The starting design is a 90-residue helical minibinder set against YtcD, a putative helix-turn-helix transcriptional regulator from Streptomyces. Every structure and binding effect described here comes from computation, and none has been measured in a laboratory.

Target sequence: MAHRRHDPNVCGVTAAIAVIEGKWKTTLLWLLESGPHRPAELRRKAPGLTEKVLTQALREMEADGLVDRRVYDVLPLKTEYALTAFGRELAEALSPLSDWGHRRLDRLAGPEAAVRTAS

Starting design: SEEREKLIKELNEVKKELKKKYEEFKKKKGVSKNIEYFINIIINFPDGGDYRELEFVVSELYDELKDNEEFYEETKDLLVKMQYILLKLQ

This is the structural model for those sequences.
Amino acid sequence: MAHRRHDPNVCGVTAAIAVIEGKWKTTLLWLLESGPHRPAELRRKAPGLTEKVLTQALREMEADGLVDRRVYDVLPLKTEYALTAFGRELAEALSPLSDWGHRRLDRLAGPEAAVRTAS
Amino acid sequence: SEEREKLIKELNEVKKELKKKYEEFKKKKGVSKNIEYFINIIINFPDGGDYRELEFVVSELYDELKDNEEFYEETKDLLVKMQYILLKLQ
Repeated sequence: MAHRRHDPNVCGVTAAIAVIEGKWKTTLLWLLESGPHRPAELRRKAPGLTEKVLTQALREMEADGLVDRRVYDVLPLKTEYALTAFGRELAEALSPLSDWGHRRLDRLAGPEAAVRTAS
Repeated sequence: SEEREKLIKELNEVKKELKKKYEEFKKKKGVSKNIEYFINIIINFPDGGDYRELEFVVSELYDELKDNEEFYEETKDLLVKMQYILLKLQ
């Protein structure tokens, strides 16, 4: 996956989408914006995320350079994940897209629904 | 390798001891569904499986044990030993 971002036939948006594909990676990026998290903390904040799926998602994000795994030699052992500088750049780049998405959701709700939620 | 095989054997011995303590504690006092869930994943985790996943499950069990101090005190040394074995296997 990561080596394909130098493919002259792949646009940058397509390359970026490839690293956030799947159900959970955008959620994990935004959870990690607030700081380092233990895996258990991520699961508690993302209902439905299993240990198996979380492990694979974090491994892929680590391979794509988006997160660092930190192991603290304390008792009990503590493992945390944090955004890299590159991962934080991606999270920031997604903010305008998120804004556009929220505006689309407002359009799907229609004027009557928007009036009800605004009152 | 021979060192990796020894670590897996040691991990399985710790799992066996954890299972014994869990079964004794469950019979005596019962455990929450969450503790039972994570313990069963640990005990039944296959050799050669993804030991990062197992580490995550051990971390989940630690969080659940914050509300069960007695079972924590009976198992904490086993869980720490398991964590160090898993760190070496990763």

The binder's third helix lies across the target's helices. Binder F56 nestles among the target's P39, L54, T55, L58 and Y81, while binder E53 and V57 rest against target E51. Salt bridges surround this patch, joining binder D50 to R59, R52 to E62, E55 to R69, E60 to R43, and D63 to R38 and R44. Binder Y62, Q83 and Y84 meet a target loop running from D73 to L77. Each new design is compared with the parent sequence, meaning the best one so far, and substitutions always refer to the binder.

The first design combines Y62D and L87M, and it ranks lower than the start. Binder Y62 lay against target P76, which the short aspartate hardly reaches. M87 settles onto target L77, which the leucine only grazed, but binder Y84 loses its hold on D73 and L77. The new methionine contact probably cannot make up for what is lost along the loop.

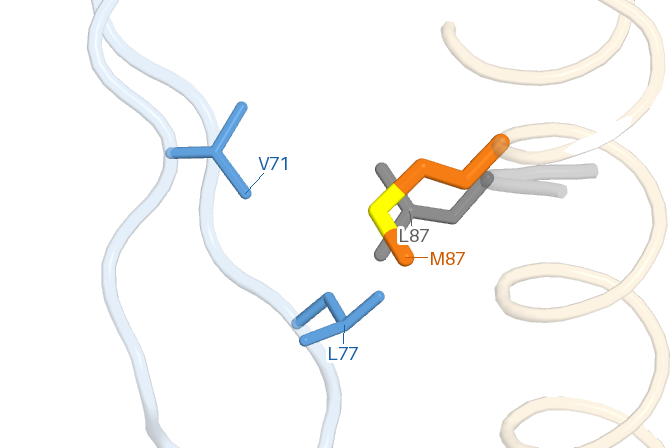
L87M beside target V71 and L77, with the old side chain in gray, the new one in orange and target residues in blue. Here and below, any dashes link polar atoms that lie close in one sampled model; some don't hold up in repeat predictions, and the text doesn't count them.

With Q83E, the ranking is essentially unchanged. Like the glutamine, the glutamate touches target L77 and hydrogen-bonds to its backbone, and it also reaches P76. Elsewhere, gains such as a hydrogen bond from binder Y37 to target E51 come with losses such as binder Y84's contact with D73. These may cancel out, and the parent sequence keeps Q83.

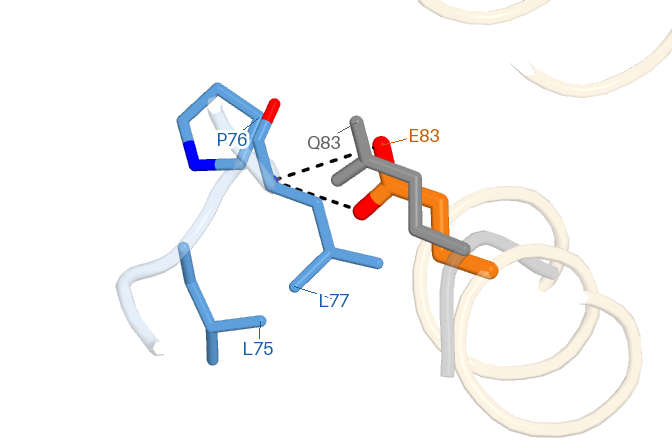
Q83E beside target L75, P76 and L77.

Pairing F38N with Q90Y makes the binder far less likely to bind, by the model. No reliable placement emerges, so only the old contacts can guide an explanation. Binder F38 only brushed target R43 and E51, and Q90 hydrogen-bonded to R69. Tyrosine may be unable to reproduce that bond, or asparagine, a poor helix former, may unsettle the second helix.

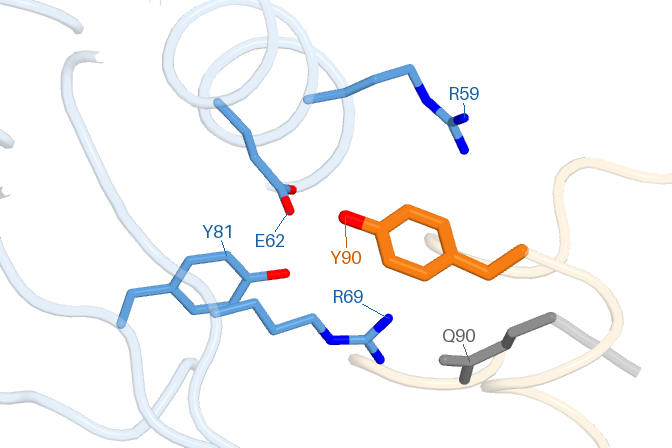
Q90Y with target R59, E62, R69 and Y81.

A design carrying E53K, V57L and E60P ranks much lower, and its position on the target is uncertain. In the parent sequence, binder E53 leans on target E51, K52 and T55, V57 touches E51, and E60 pairs with R43. Proline removes that salt bridge and lacks the backbone hydrogen a helix needs, making it a natural suspect. The lysine, which brings positive charge toward target K52, could also contribute.

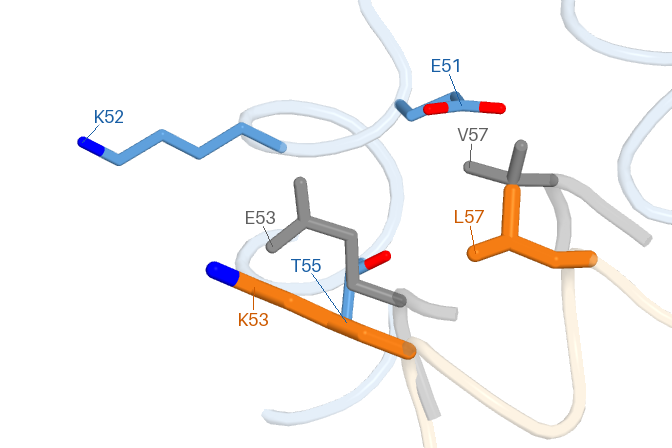
E53K and V57L with target E51, K52 and T55.

E13A together with R52D underperforms badly in silico, leaving no dependable model of the complex. Binder E13 has no lasting contact with the target, whereas R52 bridges to E62 and lies along R69. An acid might seem a good match for the nearby target R59 and R69, but aspartate gives up the arginine's reach and would repel E62. That is a plausible cause, although an effect of E13A on the fold cannot be excluded.

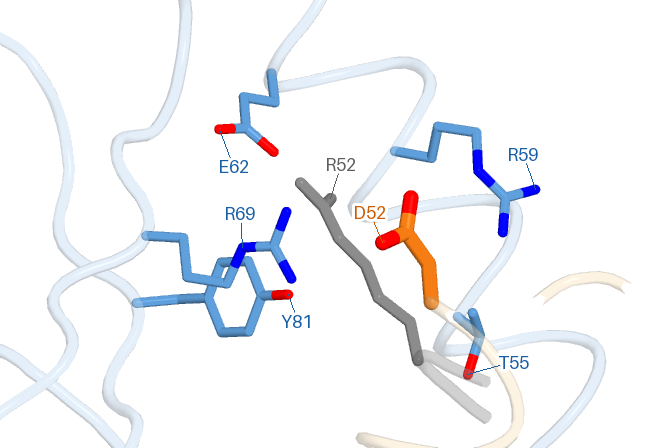
R52D with target T55, R59, E62, R69 and Y81.

Y37R, made alone, is expected to give a stronger binder. The tyrosine on the second helix only skimmed target E51, while the arginine forms a salt bridge with it. Binder V80 also comes to rest on target P76. The new charge pair appears to outweigh the arginine's closeness to positively charged target R43, and R37 enters the parent sequence.

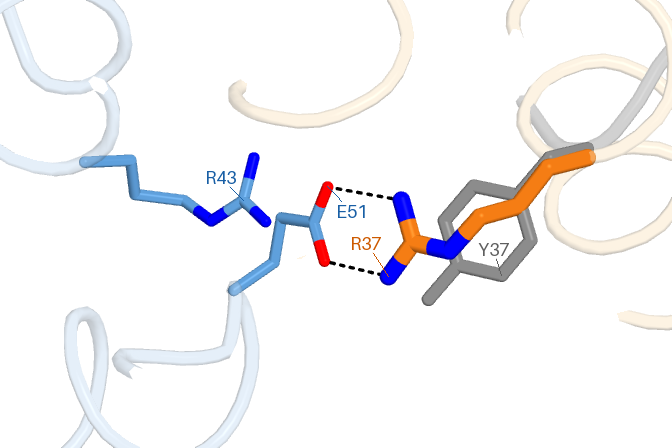
Y37R beside target R43 and E51.

When E55R and D63Y are introduced, the modelled interface deteriorates sharply and the binder's placement becomes unreliable. In this parent sequence, binder E55 makes only glancing contact with target T79, but D63 bridges to both R38 and R44. Tyrosine cannot supply that negative charge, and an arginine at 55 would sit near target R69. Both substitutions seem ill suited to such a basic surface.

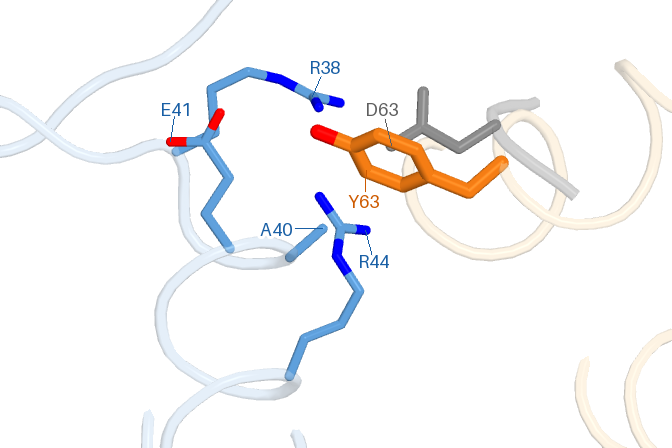
D63Y, laid onto the earlier design's pose, with target R38, A40, E41 and R44.

The single substitution D50I ranks far lower, with no well-defined bound arrangement. Binder D50 sits in a loop just before the third helix and forms a salt bridge with target R59. Isoleucine offers that arginine no polar partner, and its branched side chain may also suit the loop poorly. Because nothing else is substituted, the drop can be assigned to this position.

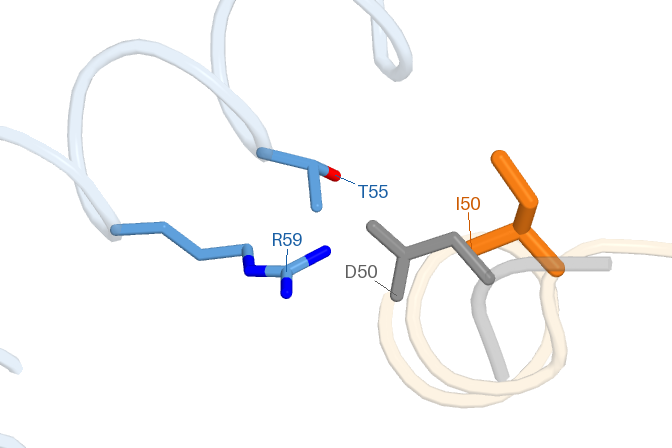
D50I with target T55 and R59.

The design with N40D, I41M and Y84L outperforms the parent sequence in silico. Binder position 40 makes no steady target contact before or after, while the flexible M41 reaches target E51, which isoleucine did not. L84 keeps the contact with target L77 but gives up the tyrosine's contacts with L75 and D73, including a hydrogen bond. Binder S59 gains a hydrogen bond to target R38. The tyrosine's wider reach is apparently dispensable in this setting, and all three substitutions are carried forward with their separate shares unknown.

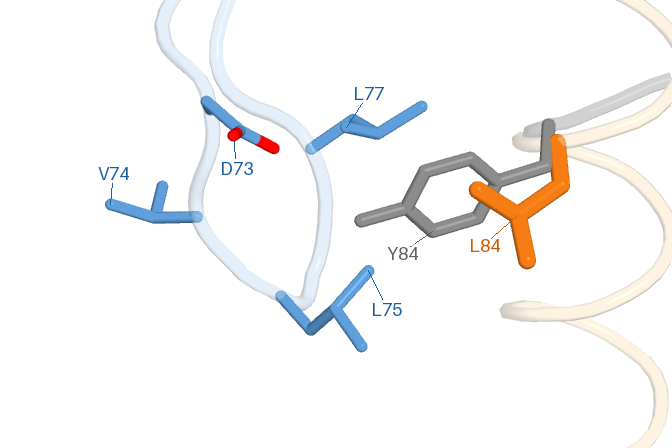
Y84L beside target D73, V74, L75 and L77.

Combining E55Y with F56T is predicted to yield a much weaker binder, one that cannot be placed with confidence. Binder E55 was only just in touch with target T79, but F56 covered the patch formed by P39, L54, T55, L58 and Y81. A small, polar threonine may cover too little of that largely nonpolar surface. The tyrosine also removes an acid near target R69.

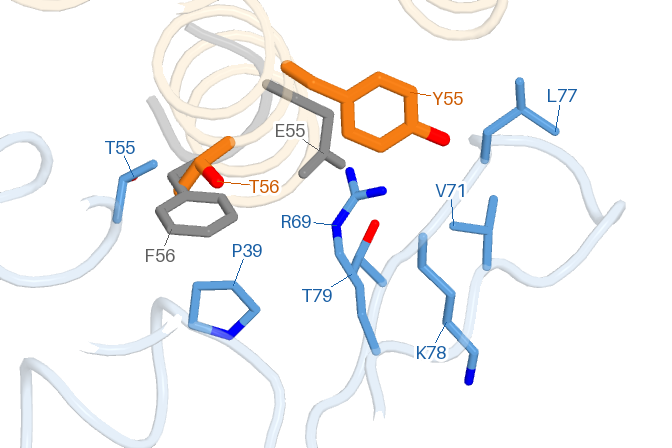
F56T and E55Y with target residues including P39, T55, R69 and T79.

R37I, R52F and L84K together leave the design much less likely to bind, by the model, and without a trustworthy pose. The first two remove the binder's salt bridges to target E51 and E62. The third puts a charged lysine where leucine met the nonpolar target L77. Each replaces a chemically matched pairing, so any or all could be responsible.

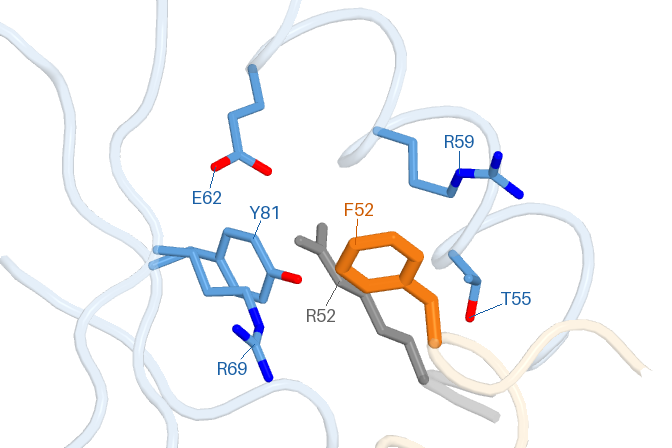
R52F with target T55, R59, E62, R69 and Y81.

For R37A with V80Y, the modelled interface deteriorates. Y80 keeps the valine's contact with target L75, reaches L77 and hydrogen-bonds to D73, and binder L87 now touches V71. The alanine, however, cannot bridge to target E51, and binder M41 loses contact with that residue too. Given the earlier gain from Y37R, letting go of E51 probably costs more than the added contacts return.

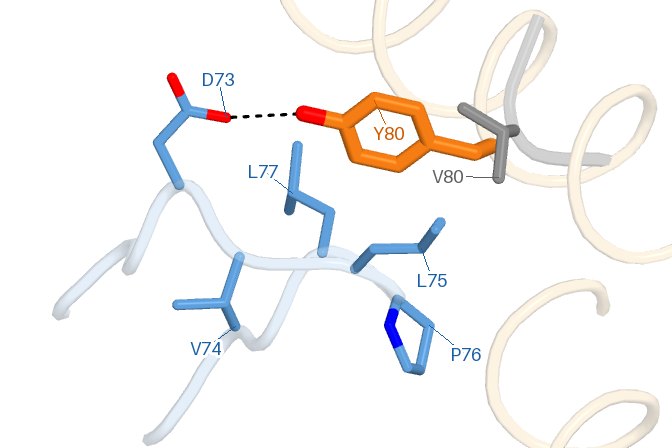
V80Y beside the target loop from D73 to L77.

With F56L and Y62M, the design ranks far higher and becomes the parent sequence. L56 stays on target P39 and meets A40 and E51, leaving the phenylalanine's contacts with L54, T55, L58 and Y81. M62 rests on target P76 as the tyrosine did, and the hydrogen bond from binder S59 to target R38 disappears. These contacts do not readily explain so large a gain. The smaller nonpolar side chains may let the helix sit more comfortably, but neither can be credited alone.

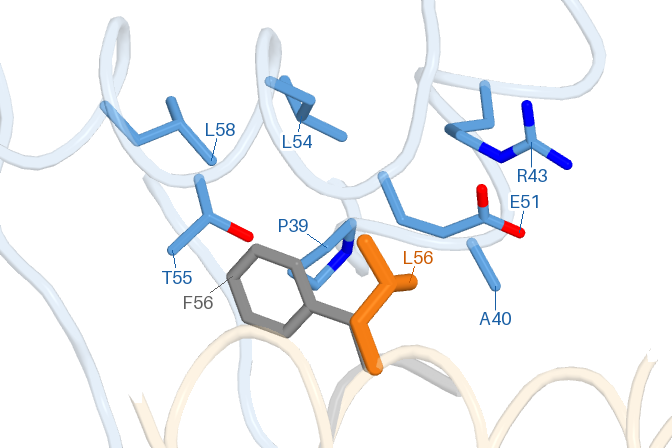
F56L among target P39, A40, R43, E51, L54, T55 and L58.

The combination of E60Y, V80Y and Q90D underperforms by a wide margin in silico. Y60 spreads over target P39, A40, R43 and E51 but forfeits the salt bridge to R43. Y80 retains target P76 and loses L75, while D90 turns a hydrogen bond with R69 into a salt bridge. Binder L56 trades A40 and E51 for L54 and T55, and binder D63 loses its bridge to R38. The bulky Y60 may be shifting the helix and disturbing its charge pairs, though it is not tested alone.

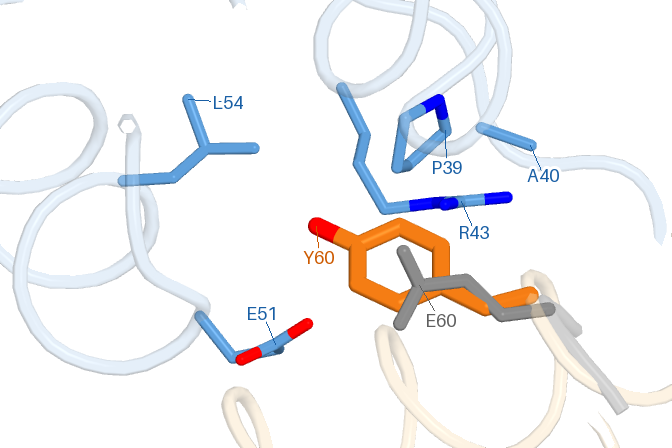
E60Y beside target P39, A40, R43, E51 and L54.

D50E, Q83H and L84D produce what is expected to be a far weaker binder. E50 preserves the salt bridge to target R59 and adds contact with T55. H83 still touches target L77 but loses P76 and the backbone hydrogen bond, and D84 loses the leucine's contact with L77. Binder V80 and L87 also part from P76 and L77, respectively. This loosening along the fourth helix seems a likelier cause than the longer acid at 50.

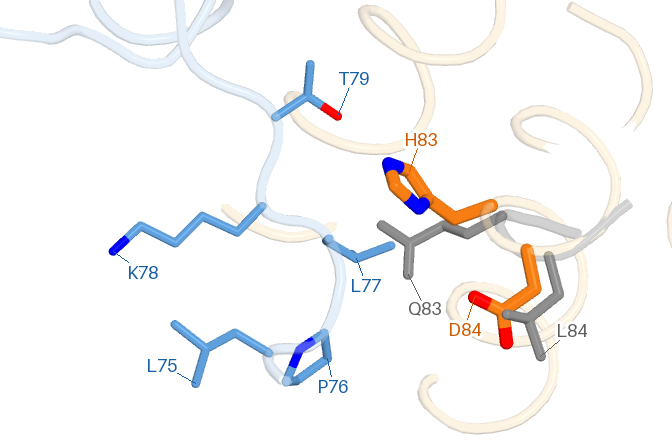
Q83H and L84D beside target residues L75 to T79.

A design with R52E, E53L and L56I ranks well below the parent sequence. E52 forms a salt bridge with target R59 but gives up E62 and R69. L53 touches the same target residues as the glutamate, without a charge to complement K52. I56 exchanges target A40 for T55, binder M41 leaves E51, and binder K66 comes close to the like-charged R38. Relieving repulsion at position 52 is not enough to offset the rest, and the individual costs cannot be separated.

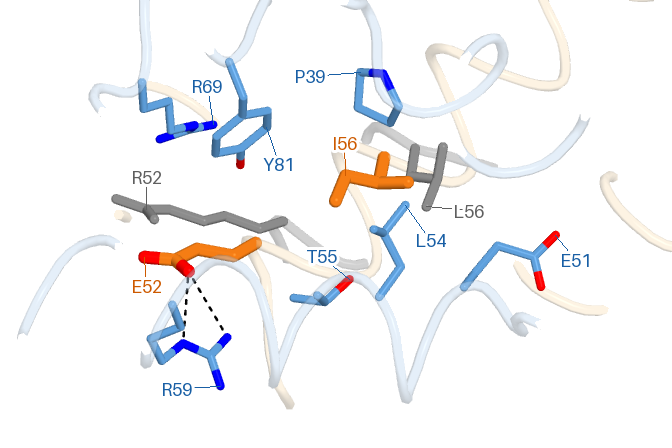
L56I and R52E with target residues including P39, E51, T55, R59 and R69.

The best design overall is the one that introduced F56L and Y62M, and it also carries Y37R, N40D, I41M and Y84L. It ranks far above the start, and its interface is predicted with confidence.

Final design: SEEREKLIKELNEVKKELKKKYEEFKKKKGVSKNIERFIDMIINFPDGGDYRELELVVSELMDELKDNEEFYEETKDLLVKMQLILLKLQ

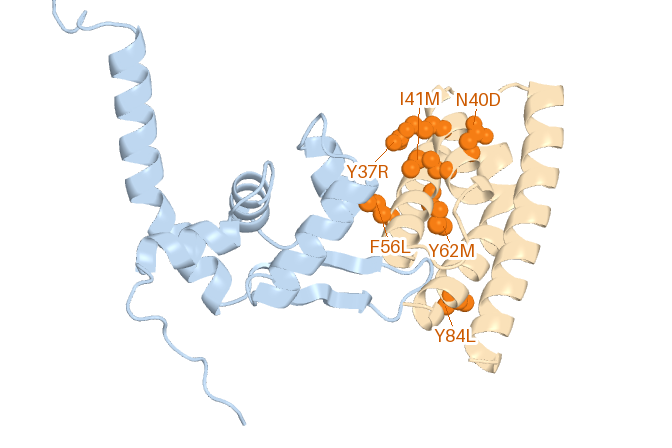
The final complex, with the target in pale blue, the binder in pale orange and the side chains that differ from the start as orange spheres.

Against this target, the predictions favor moderately sized nonpolar side chains surrounded by well-matched charges. Binder L56 sits by target P39 and A40, M41 reaches E51, and M62, V80, L84 and L87 cover the L75 to L77 loop. Binder Q83 hydrogen-bonds to that loop's backbone, a role glutamate fills about equally well.

The clearest single-position preferences are arginine over tyrosine at binder position 37, facing target E51, and aspartate over isoleucine at 50, facing R59. Evidence from combined substitutions also favors keeping acids at binder positions 55, 60 and 63 for the target's R69, R43, R38 and R44, and arginine at 52 for E62. The predictions argue against trading these charges for bulk, placing proline in the third helix, putting a small polar residue at 56, or bringing a charge to position 84 beside target L77.